Interviewer: The target is large ribosomal subunit protein uL22, from Gammaproteobacteria: MQVAAKLRYARISAQKARLVADQIRGLPVERAKELLEFSPKKAAEIMVKVLDSAIANAEENEGADIDELKVSTVCVDEGPTQKRWRARAKGRGVRILKRSSHITLTVADR

The starting binder is a nanobody, numbered sequentially along its chain: DVQLQASGGGSVQAGGSLRLSCVASQNIERFLSMGWYRQVPGSQRERVALIIDDIISLAGSVEGRFTISRDNAKNSIYLQMNNLKPEDSAVYYCRAISNSLYWGQGTQVTVSS

Predicted starting complex, target first:
């Protein structure tokens, strides 16, 4: 059994999200939750919400036993990038990129 | 495959102390995570204390009153519970994580006013 959750337009770069995705791929879901909980990274804060949603979907839709669930896949796609200009005191602006990503996470009881 | 045996529960008056023990059938250095959870009938299990390598985390409701420790030589973790309150009454479970989750059988803690 596999169950997914997806978060579109997460306010994090795909590179940063993939680093966290790599850390949790393959772990029992409860260990993945602990790792994300104690991580200071912003991507971990975002990822734990996706993970919790996937676990809830597995419980509600399939009656899954959480104790047997593992993080099966975590896919991160680049989303839109917003360009912003930050004003400076001398009238020059600097370019600021606001990156986003789409995260798809599956849990499975294999 | 992995077995966890929890013990040390009992009845105490408020303000009392208890020490819970959890002995694993395997070397506990191989676990990714160990901890204590508790459950009151009709409610979900809640995390009480967690130990991951050298990281210790306690639930806010027990911070300053409970202490978790590990003895690798005895393949055991412990929960020292001081200044117990009636709200601490529950069945306490130890849990370990490696490739899978393993739960011990619960030990009842009852704190009377």
């Amino acid at each position: 059994m596999q169950v997914a959750a997806k978060l579109r337009y997460a306010r994090i770069s795909a590179q940063k999200a993939r680093l966290v995705a790599d850390q949790i791929r393959g772990l029992p879901v409860e260990r993945a939750k602990e790792l994300l909980e104690f991580s200071p990274k912003k991507a971990a804060e975002i990822m734990v919400k996706v993970l919790d949603s996937a676990i809830a979907n597995a419980e509600e839709n399939e009656g899954a036993d959480i104790d047997e669930l593992k993080v099966s896949t975590v896919c991160v796609d680049e989303g839109p990038t917003q360009k912003r200009w930050r004003a400076r005191a001398k009238g020059r602006g600097v370019r600021i990129l606001k990156r986003s990503s789409h995260i798809t996470l599956t849990v499975a009881d294999r | 495959d992995v077995q966890l045996q929890a013990s040390g529960g009992g009845s105490v008056q408020a303000g009392g102390s208890l020490r819970l023990s959890c002995v694993a059938s395997q070397n506990i250095e191989r676990f990714l995570s160990m901890g204590w959870y508790r459950q009151v009938p009709g409610s979900q299990r809640e995390r009480v204390a967690l130990i991951i390598d050298d990281i210790i985390s306690l639930a806010g409701s027990v911070e300053g009153r409970f202490t978790i420790s590990r003895d690798n030589a005895k393949n055991s973790i412990y929960l020292q519970m001081n200044n117990l309150k009636p709200e601490d009454s529950a069945v306490y479970y130890c849990r370990a994580i490696s490739n899978s989750l393993y739960w011990g059988q619960g030990t009842q803690v009852t704190v009377s006013s």

How does it sit?

Designer: Every structure and binding effect here is computed, and none is measured. The nanobody lies against a helical surface of the target. In CDR1, Leu32 rests on target Arg31 and Ser33 hydrogen-bonds to Glu34. In CDR2, Leu50 and Ile52 cover target Glu34 and Phe38, with Ser57 also against Phe38.

In CDR3, Arg95 forms a salt bridge with target Glu34, Ile97 lies over Pro28, Glu30 and Arg31, Asn99 makes a backbone hydrogen bond to Lys70, and Leu101 touches Glu30 and Asp67. From the framework, Arg47 pairs with target Glu37 and Trp103 hydrogen-bonds to Asp67.

Interviewer: What happens with p.Ser33Asn and p.Leu101Ile?

Designer: The predicted effect is strongly negative. No reliable pose emerges, so the new contacts are unknown. The longer Asn33 may misplace the hydrogen bond to target Glu34, or isoleucine's earlier branch may fit poorly against Glu30 and Asp67.

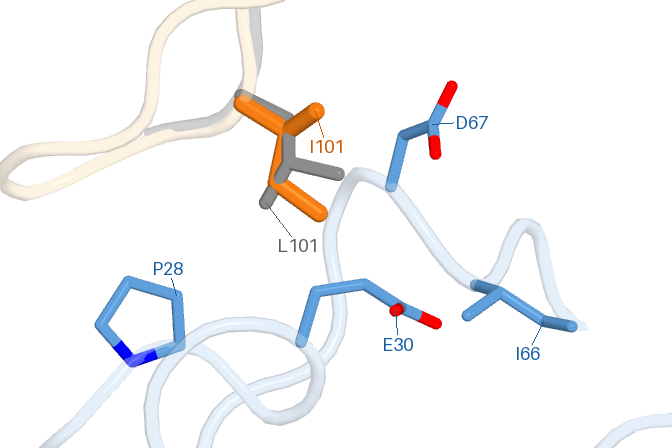
The p.Leu101Ile substitution near target Glu30 and Asp67, with the old side chain gray, the new one orange and target residues blue. Throughout, dashed lines are the polar contacts of just the one model drawn; the text follows the consensus of the predictions, so the two can differ.

Interviewer: And p.Ile52Val with p.Ile55Arg, in CDR2?

Designer: That is a large predicted loss, with no dependable pose. Valine shortens a side chain covering target Glu34 and Phe38, while Ile55 has no steady contact to lose. Their effects cannot be separated here.

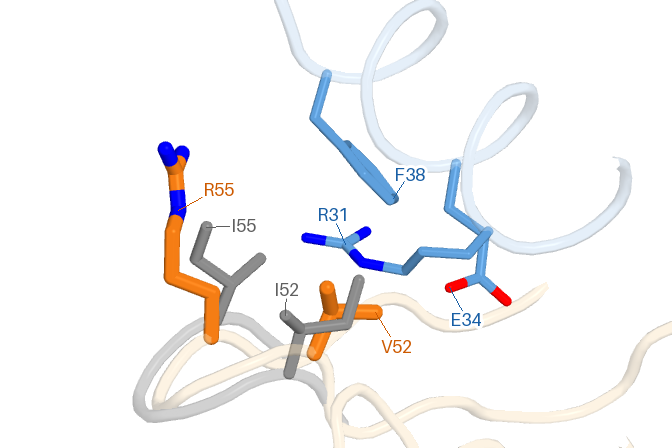
The p.Ile52Val and p.Ile55Arg substitutions near target Glu34 and Phe38.

Interviewer: Suppose p.Ile55Arg comes with p.Ser57Lys.

Designer: The pair is predicted to impair binding severely, leaving the placement uncertain. It adds long, positive side chains, with lysine replacing the serine against target Phe38. The starting contacts do not explain the loss.

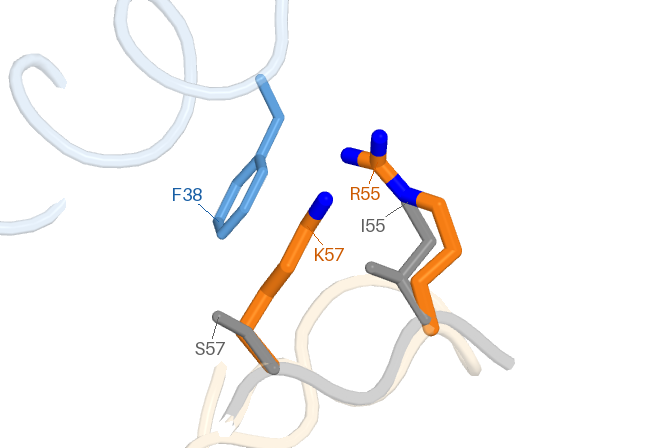
The p.Ile55Arg and p.Ser57Lys substitutions beside target Phe38.

Interviewer: What about p.Leu32Tyr and p.Leu101Pro?

Designer: A large loss is predicted, and the pose is unresolved. Tyrosine brings a hydroxyl-bearing ring to the contact with target Arg31. Proline restricts the CDR3 backbone and may withdraw the packing against target Glu30 and Asp67.

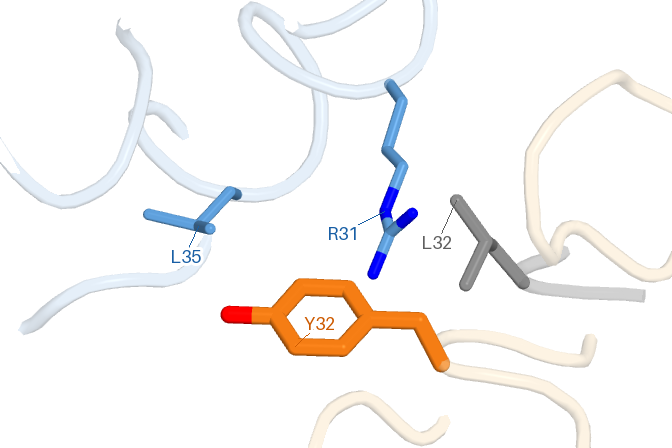
The p.Leu32Tyr substitution near target Arg31 and Leu35.

Interviewer: How does p.Ser33Ile fare with p.Arg95Tyr?

Designer: The predicted effect is sharply negative, with no trustworthy pose. Both original residues engage target Glu34. Isoleucine cannot supply serine's hydrogen bond, nor tyrosine the salt bridge, which plausibly leaves that carboxylate poorly partnered.

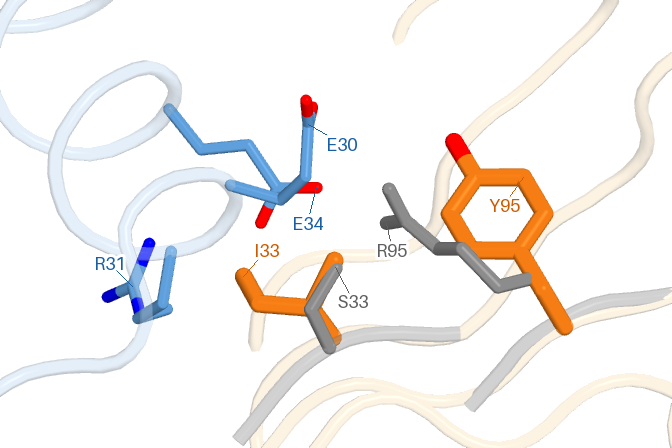
The p.Ser33Ile and p.Arg95Tyr substitutions around target Glu34.

Interviewer: And p.Ser33Arg with p.Leu50Phe?

Designer: They are predicted to impair binding greatly, and no clear complex results. Arginine complements target Glu34 in charge but is far larger than serine. Phenylalanine also adds bulk beside Glu34 and Phe38, so crowding is possible.

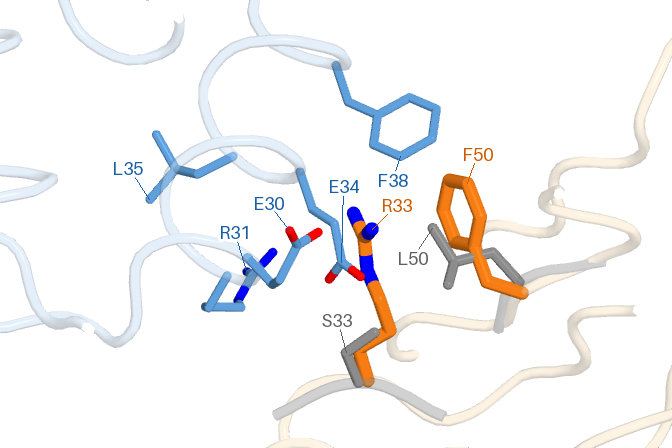
The p.Ser33Arg and p.Leu50Phe substitutions near target Glu34 and Phe38.

Interviewer: What of p.Leu50Val and p.Asn99Asp?

Designer: This design shows a large predicted loss and no settled pose. Valine may fall short of target Glu34 and Phe38. Aspartate could in principle keep the backbone bond to Lys70, but brings negative charge to an already acidic surface.

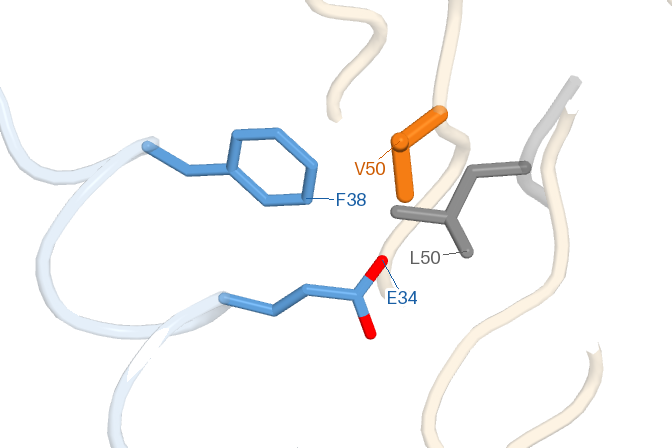
The p.Leu50Val substitution beside target Glu34 and Phe38.

Interviewer: Take p.Ser33Val with p.Leu50Phe.

Designer: The predicted effect is heavily negative, without a credible placement. Valine lacks the hydroxyl that bonds to target Glu34. Phe50 is shared with an earlier loss, but both designs also replace Ser33, so its role is unclear.

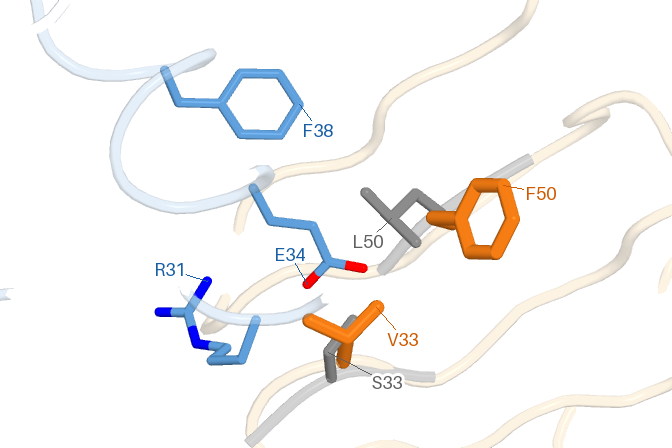
The p.Ser33Val and p.Leu50Phe substitutions near target Arg31, Glu34 and Phe38.

Interviewer: What do p.Leu32Arg and p.Ser100Gln do?

Designer: They give a steep predicted loss and an undefined pose. Arginine puts positive charge beside target Arg31, where leucine offers nonpolar packing, so repulsion is plausible. Ser100, in CDR3, only grazes target Pro28, which says little about glutamine there.

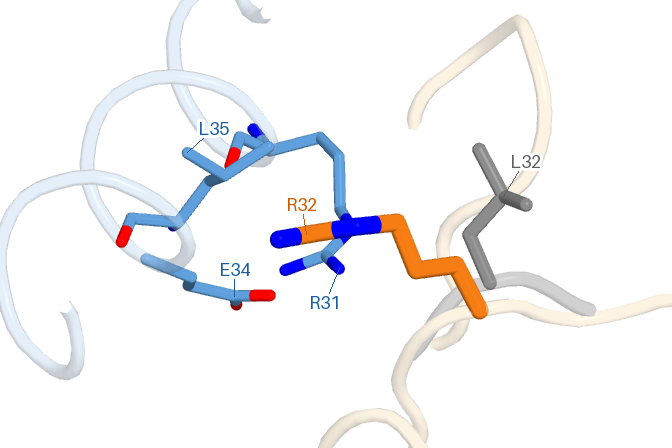
The p.Leu32Arg substitution near target Arg31, Glu34 and Leu35.

Interviewer: And p.Leu32Ile with p.Leu101Ile?

Designer: The pair is predicted to impair binding badly, with no reliable pose. The leucines touch target Arg31, and Glu30 and Asp67, respectively. Isoleucine keeps their size and hydrophobicity, so shape or backbone preference probably matters at one or both.

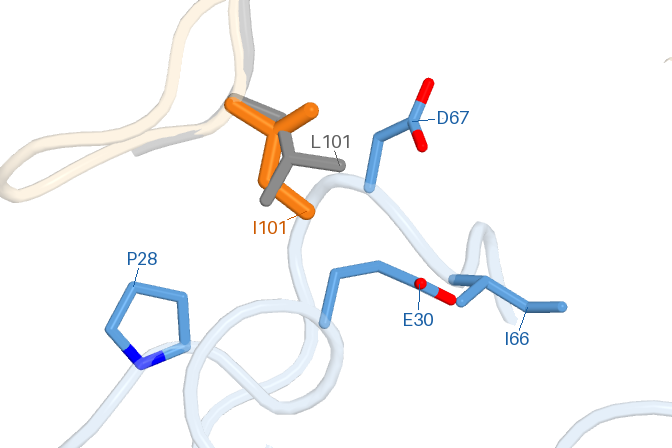
The p.Leu101Ile substitution near target Pro28, Glu30 and Asp67.

Interviewer: How about p.Leu32Phe with p.Arg95Glu?

Designer: The predicted loss is large, and the placement is uncertain. Phenylalanine enlarges the side chain on target Arg31. Glutamate turns the salt bridge with target Glu34 into a meeting of like charges, the likelier problem.

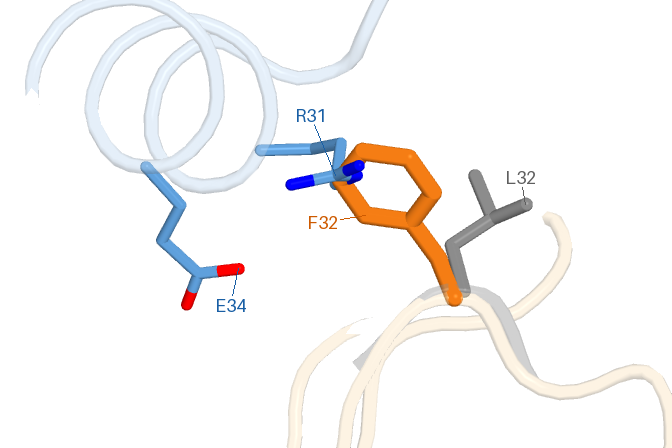
The p.Leu32Phe substitution beside target Arg31 and Glu34.

Interviewer: What about p.Leu50Ile and p.Ser57Gly?

Designer: The predicted effect is strongly negative, with no convincing complex. Both original residues touch target Phe38. Isoleucine reshapes one contact, while glycine removes the other side chain and may loosen CDR2.

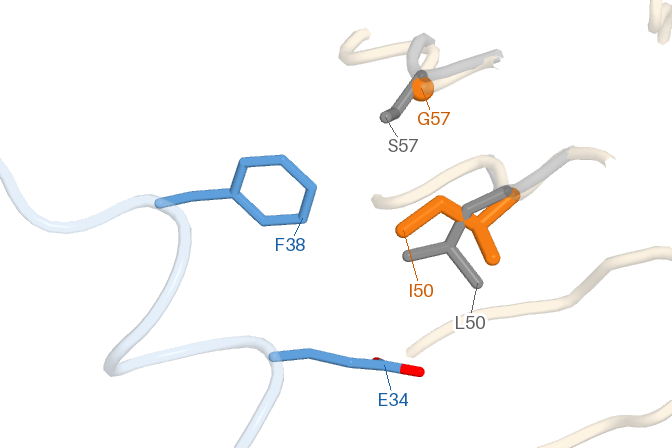
The p.Leu50Ile and p.Ser57Gly substitutions near target Glu34 and Phe38.

Interviewer: And p.Leu32Phe with p.Ile55Arg?

Designer: That is a large predicted gain, and this design becomes the current lead. Where leucine touches only target Arg31, Phe32 spreads across Arg31, Glu34 and Leu35. Position 55 joins the interface, with arginine lying against target Phe38 and hydrogen-bonding to its backbone. A flat ring and a long hydrogen-bond donor seem to suit this helix, though neither is tested alone.

CDR3 adjusts too. Arg95 adds a salt bridge to target Glu30, Ser98 makes a backbone bond to Arg31, and Leu101 reaches Pro28. Ile97 loses target Pro28, and Asn99 its bond to Lys70. The gain also strengthens the suspicion that Glu95 and Val52 contribute to the earlier losses.

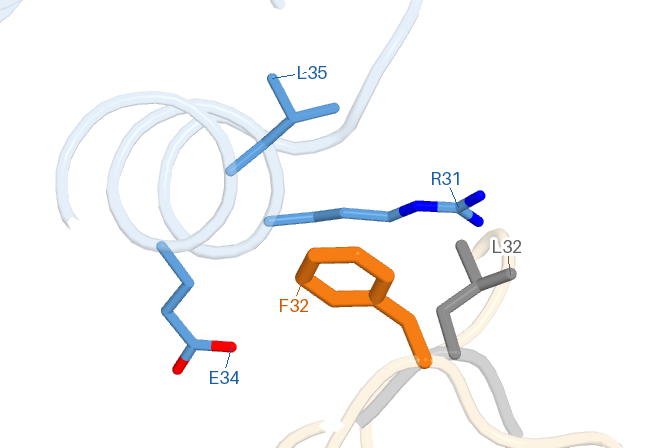
The p.Leu32Phe substitution beside target Arg31, Glu34 and Leu35.

Interviewer: On the current lead, what do p.Phe32Trp and p.Leu101Arg do?

Designer: They are predicted to impair binding severely, and no firm pose remains. Tryptophan may be too large for phenylalanine's place against target Arg31, Glu34 and Leu35. Arginine could complement Glu30 and Asp67, but may sacrifice leucine's fit against them and Pro28.

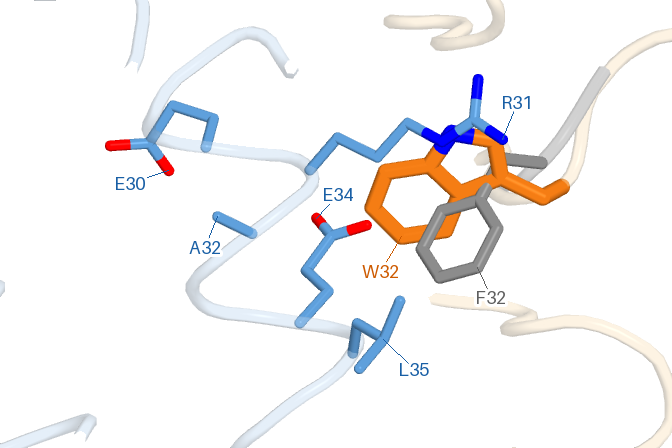
The p.Phe32Trp substitution near target Arg31, Glu34 and Leu35.

Interviewer: And p.Ser33Ala with p.Leu50Gly?

Designer: A large loss is predicted, with the pose unresolved. Alanine removes the hydroxyl bonded to target Glu34, and glycine removes the side chain covering Glu34 and Phe38, probably leaving a gap.

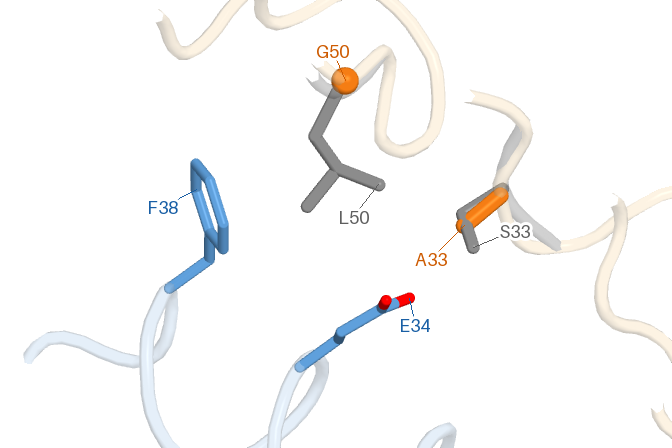
The p.Ser33Ala and p.Leu50Gly substitutions near target Glu34 and Phe38.

Interviewer: What happens with p.Ser57Thr and p.Asn99Trp?

Designer: The predicted effect is sharply negative, without a dependable pose. Threonine adds a branch beside target Phe38. Asn99 only brushes target Pro28, Arg31 and Lys70 in the current lead, but there may be no room for tryptophan.

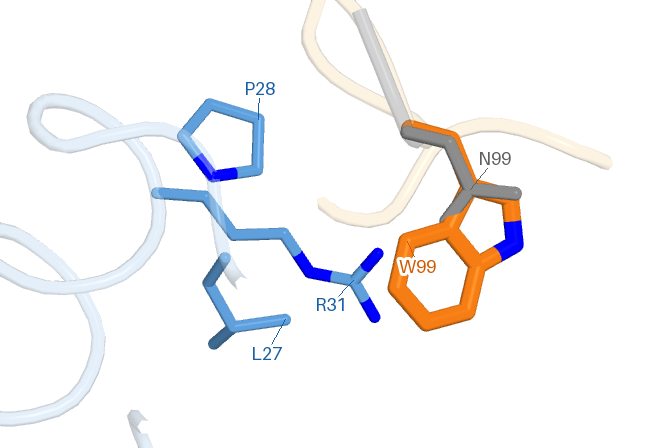
The p.Asn99Trp substitution near target Pro28 and Arg31.

Interviewer: Consider p.Phe32Leu with p.Leu50Gln.

Designer: That gives a steep predicted loss and no clear placement. Returning to leucine probably surrenders the ring's broader contact with target Glu34 and Leu35, while glutamine puts a polar amide against Phe38.

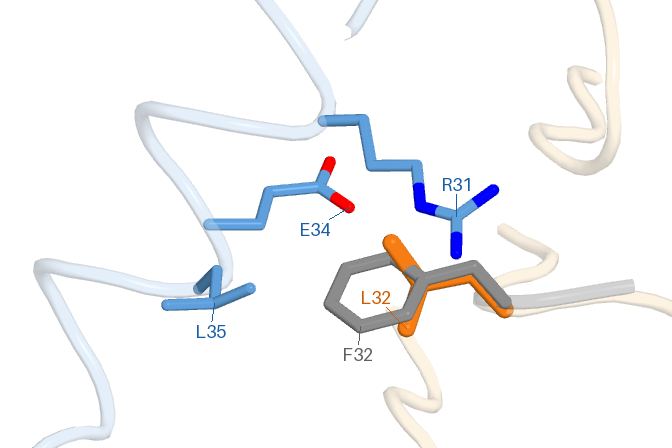
The p.Phe32Leu substitution near target Arg31, Glu34 and Leu35.

Interviewer: How do p.Ser57Lys and p.Ser98Asp fare?

Designer: They are predicted to improve binding, and this design becomes the current lead. Lys57 keeps serine's contact with target Phe38 and extends to Glu37, adding packing and a salt bridge. Asp98 retains the backbone bond to target Arg31, whose charge may favor it. Asn99 now hydrogen-bonds to Arg31 and recovers its backbone bond to Lys70, while Ile52 loses target Glu34 and Arg95 loses Glu30.

Neither substitution earns sole credit. Arg55 and Lys57 together give a large predicted loss in the starting design, so their value apparently depends on Phe32, Asp98 or both.

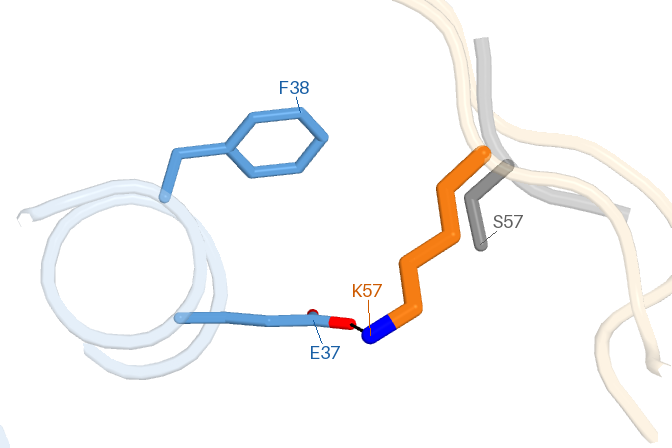
The p.Ser57Lys substitution beside target Glu37 and Phe38.

Interviewer: And p.Phe32Ile with p.Ile52Val?

Designer: The predicted loss is large, with no reliable pose. Isoleucine lacks the flat face that spans target Arg31, Glu34 and Leu35, and valine may not reach Phe38 as well as Ile52 does.

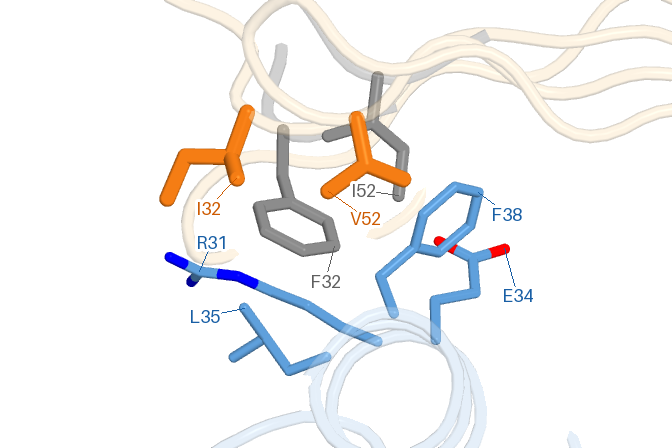
The p.Phe32Ile and p.Ile52Val substitutions near target Arg31, Glu34, Leu35 and Phe38.

Interviewer: Which design is best overall?

Designer: The one carrying p.Leu32Phe, p.Ile55Arg, p.Ser57Lys and p.Ser98Asp, with a confidently modelled interface and a large predicted gain over the start: DVQLQASGGGSVQAGGSLRLSCVASQNIERFFSMGWYRQVPGSQRERVALIIDDRIKLAGSVEGRFTISRDNAKNSIYLQMNNLKPEDSAVYYCRAIDNSLYWGQGTQVTVSS

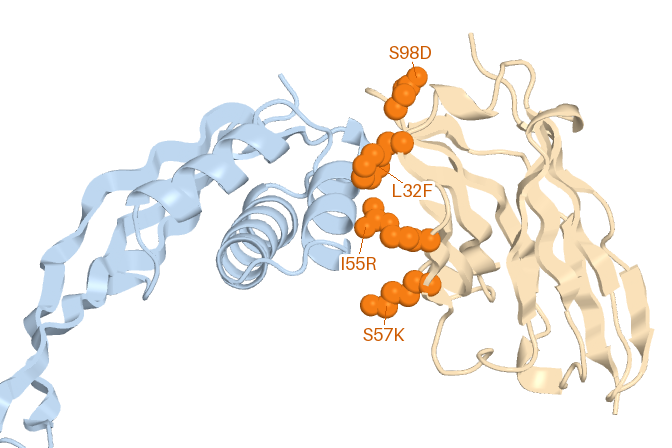
The final complex, with the target pale blue, the binder pale orange and the side chains that differ from the start as orange spheres.

Interviewer: What does this target want from a binder?

Designer: The predictions favor phenylalanine at binder position 32, across target Arg31, Glu34 and Leu35, and Leu50, Ile52 and Arg55 around target Phe38. They favor complementary partners for the target's acidic residues: small, polar Ser33 and positive Arg95 for Glu34, Arg47 and Lys57 for Glu37, and Trp103 for Asp67. In CDR3, nonpolar Ile97 and Leu101 supply packing around target Glu30, while Asp98 and Asn99 hydrogen-bond to Arg31.

They disfavor designs that reverse the charge at binder position 95, replace Ser33, shorten Ile52, or reshape Leu50 or Leu101, even conservatively. Positive charge alone does not appear sufficient without a good fit. Because every substitution comes paired, these preferences remain inferences.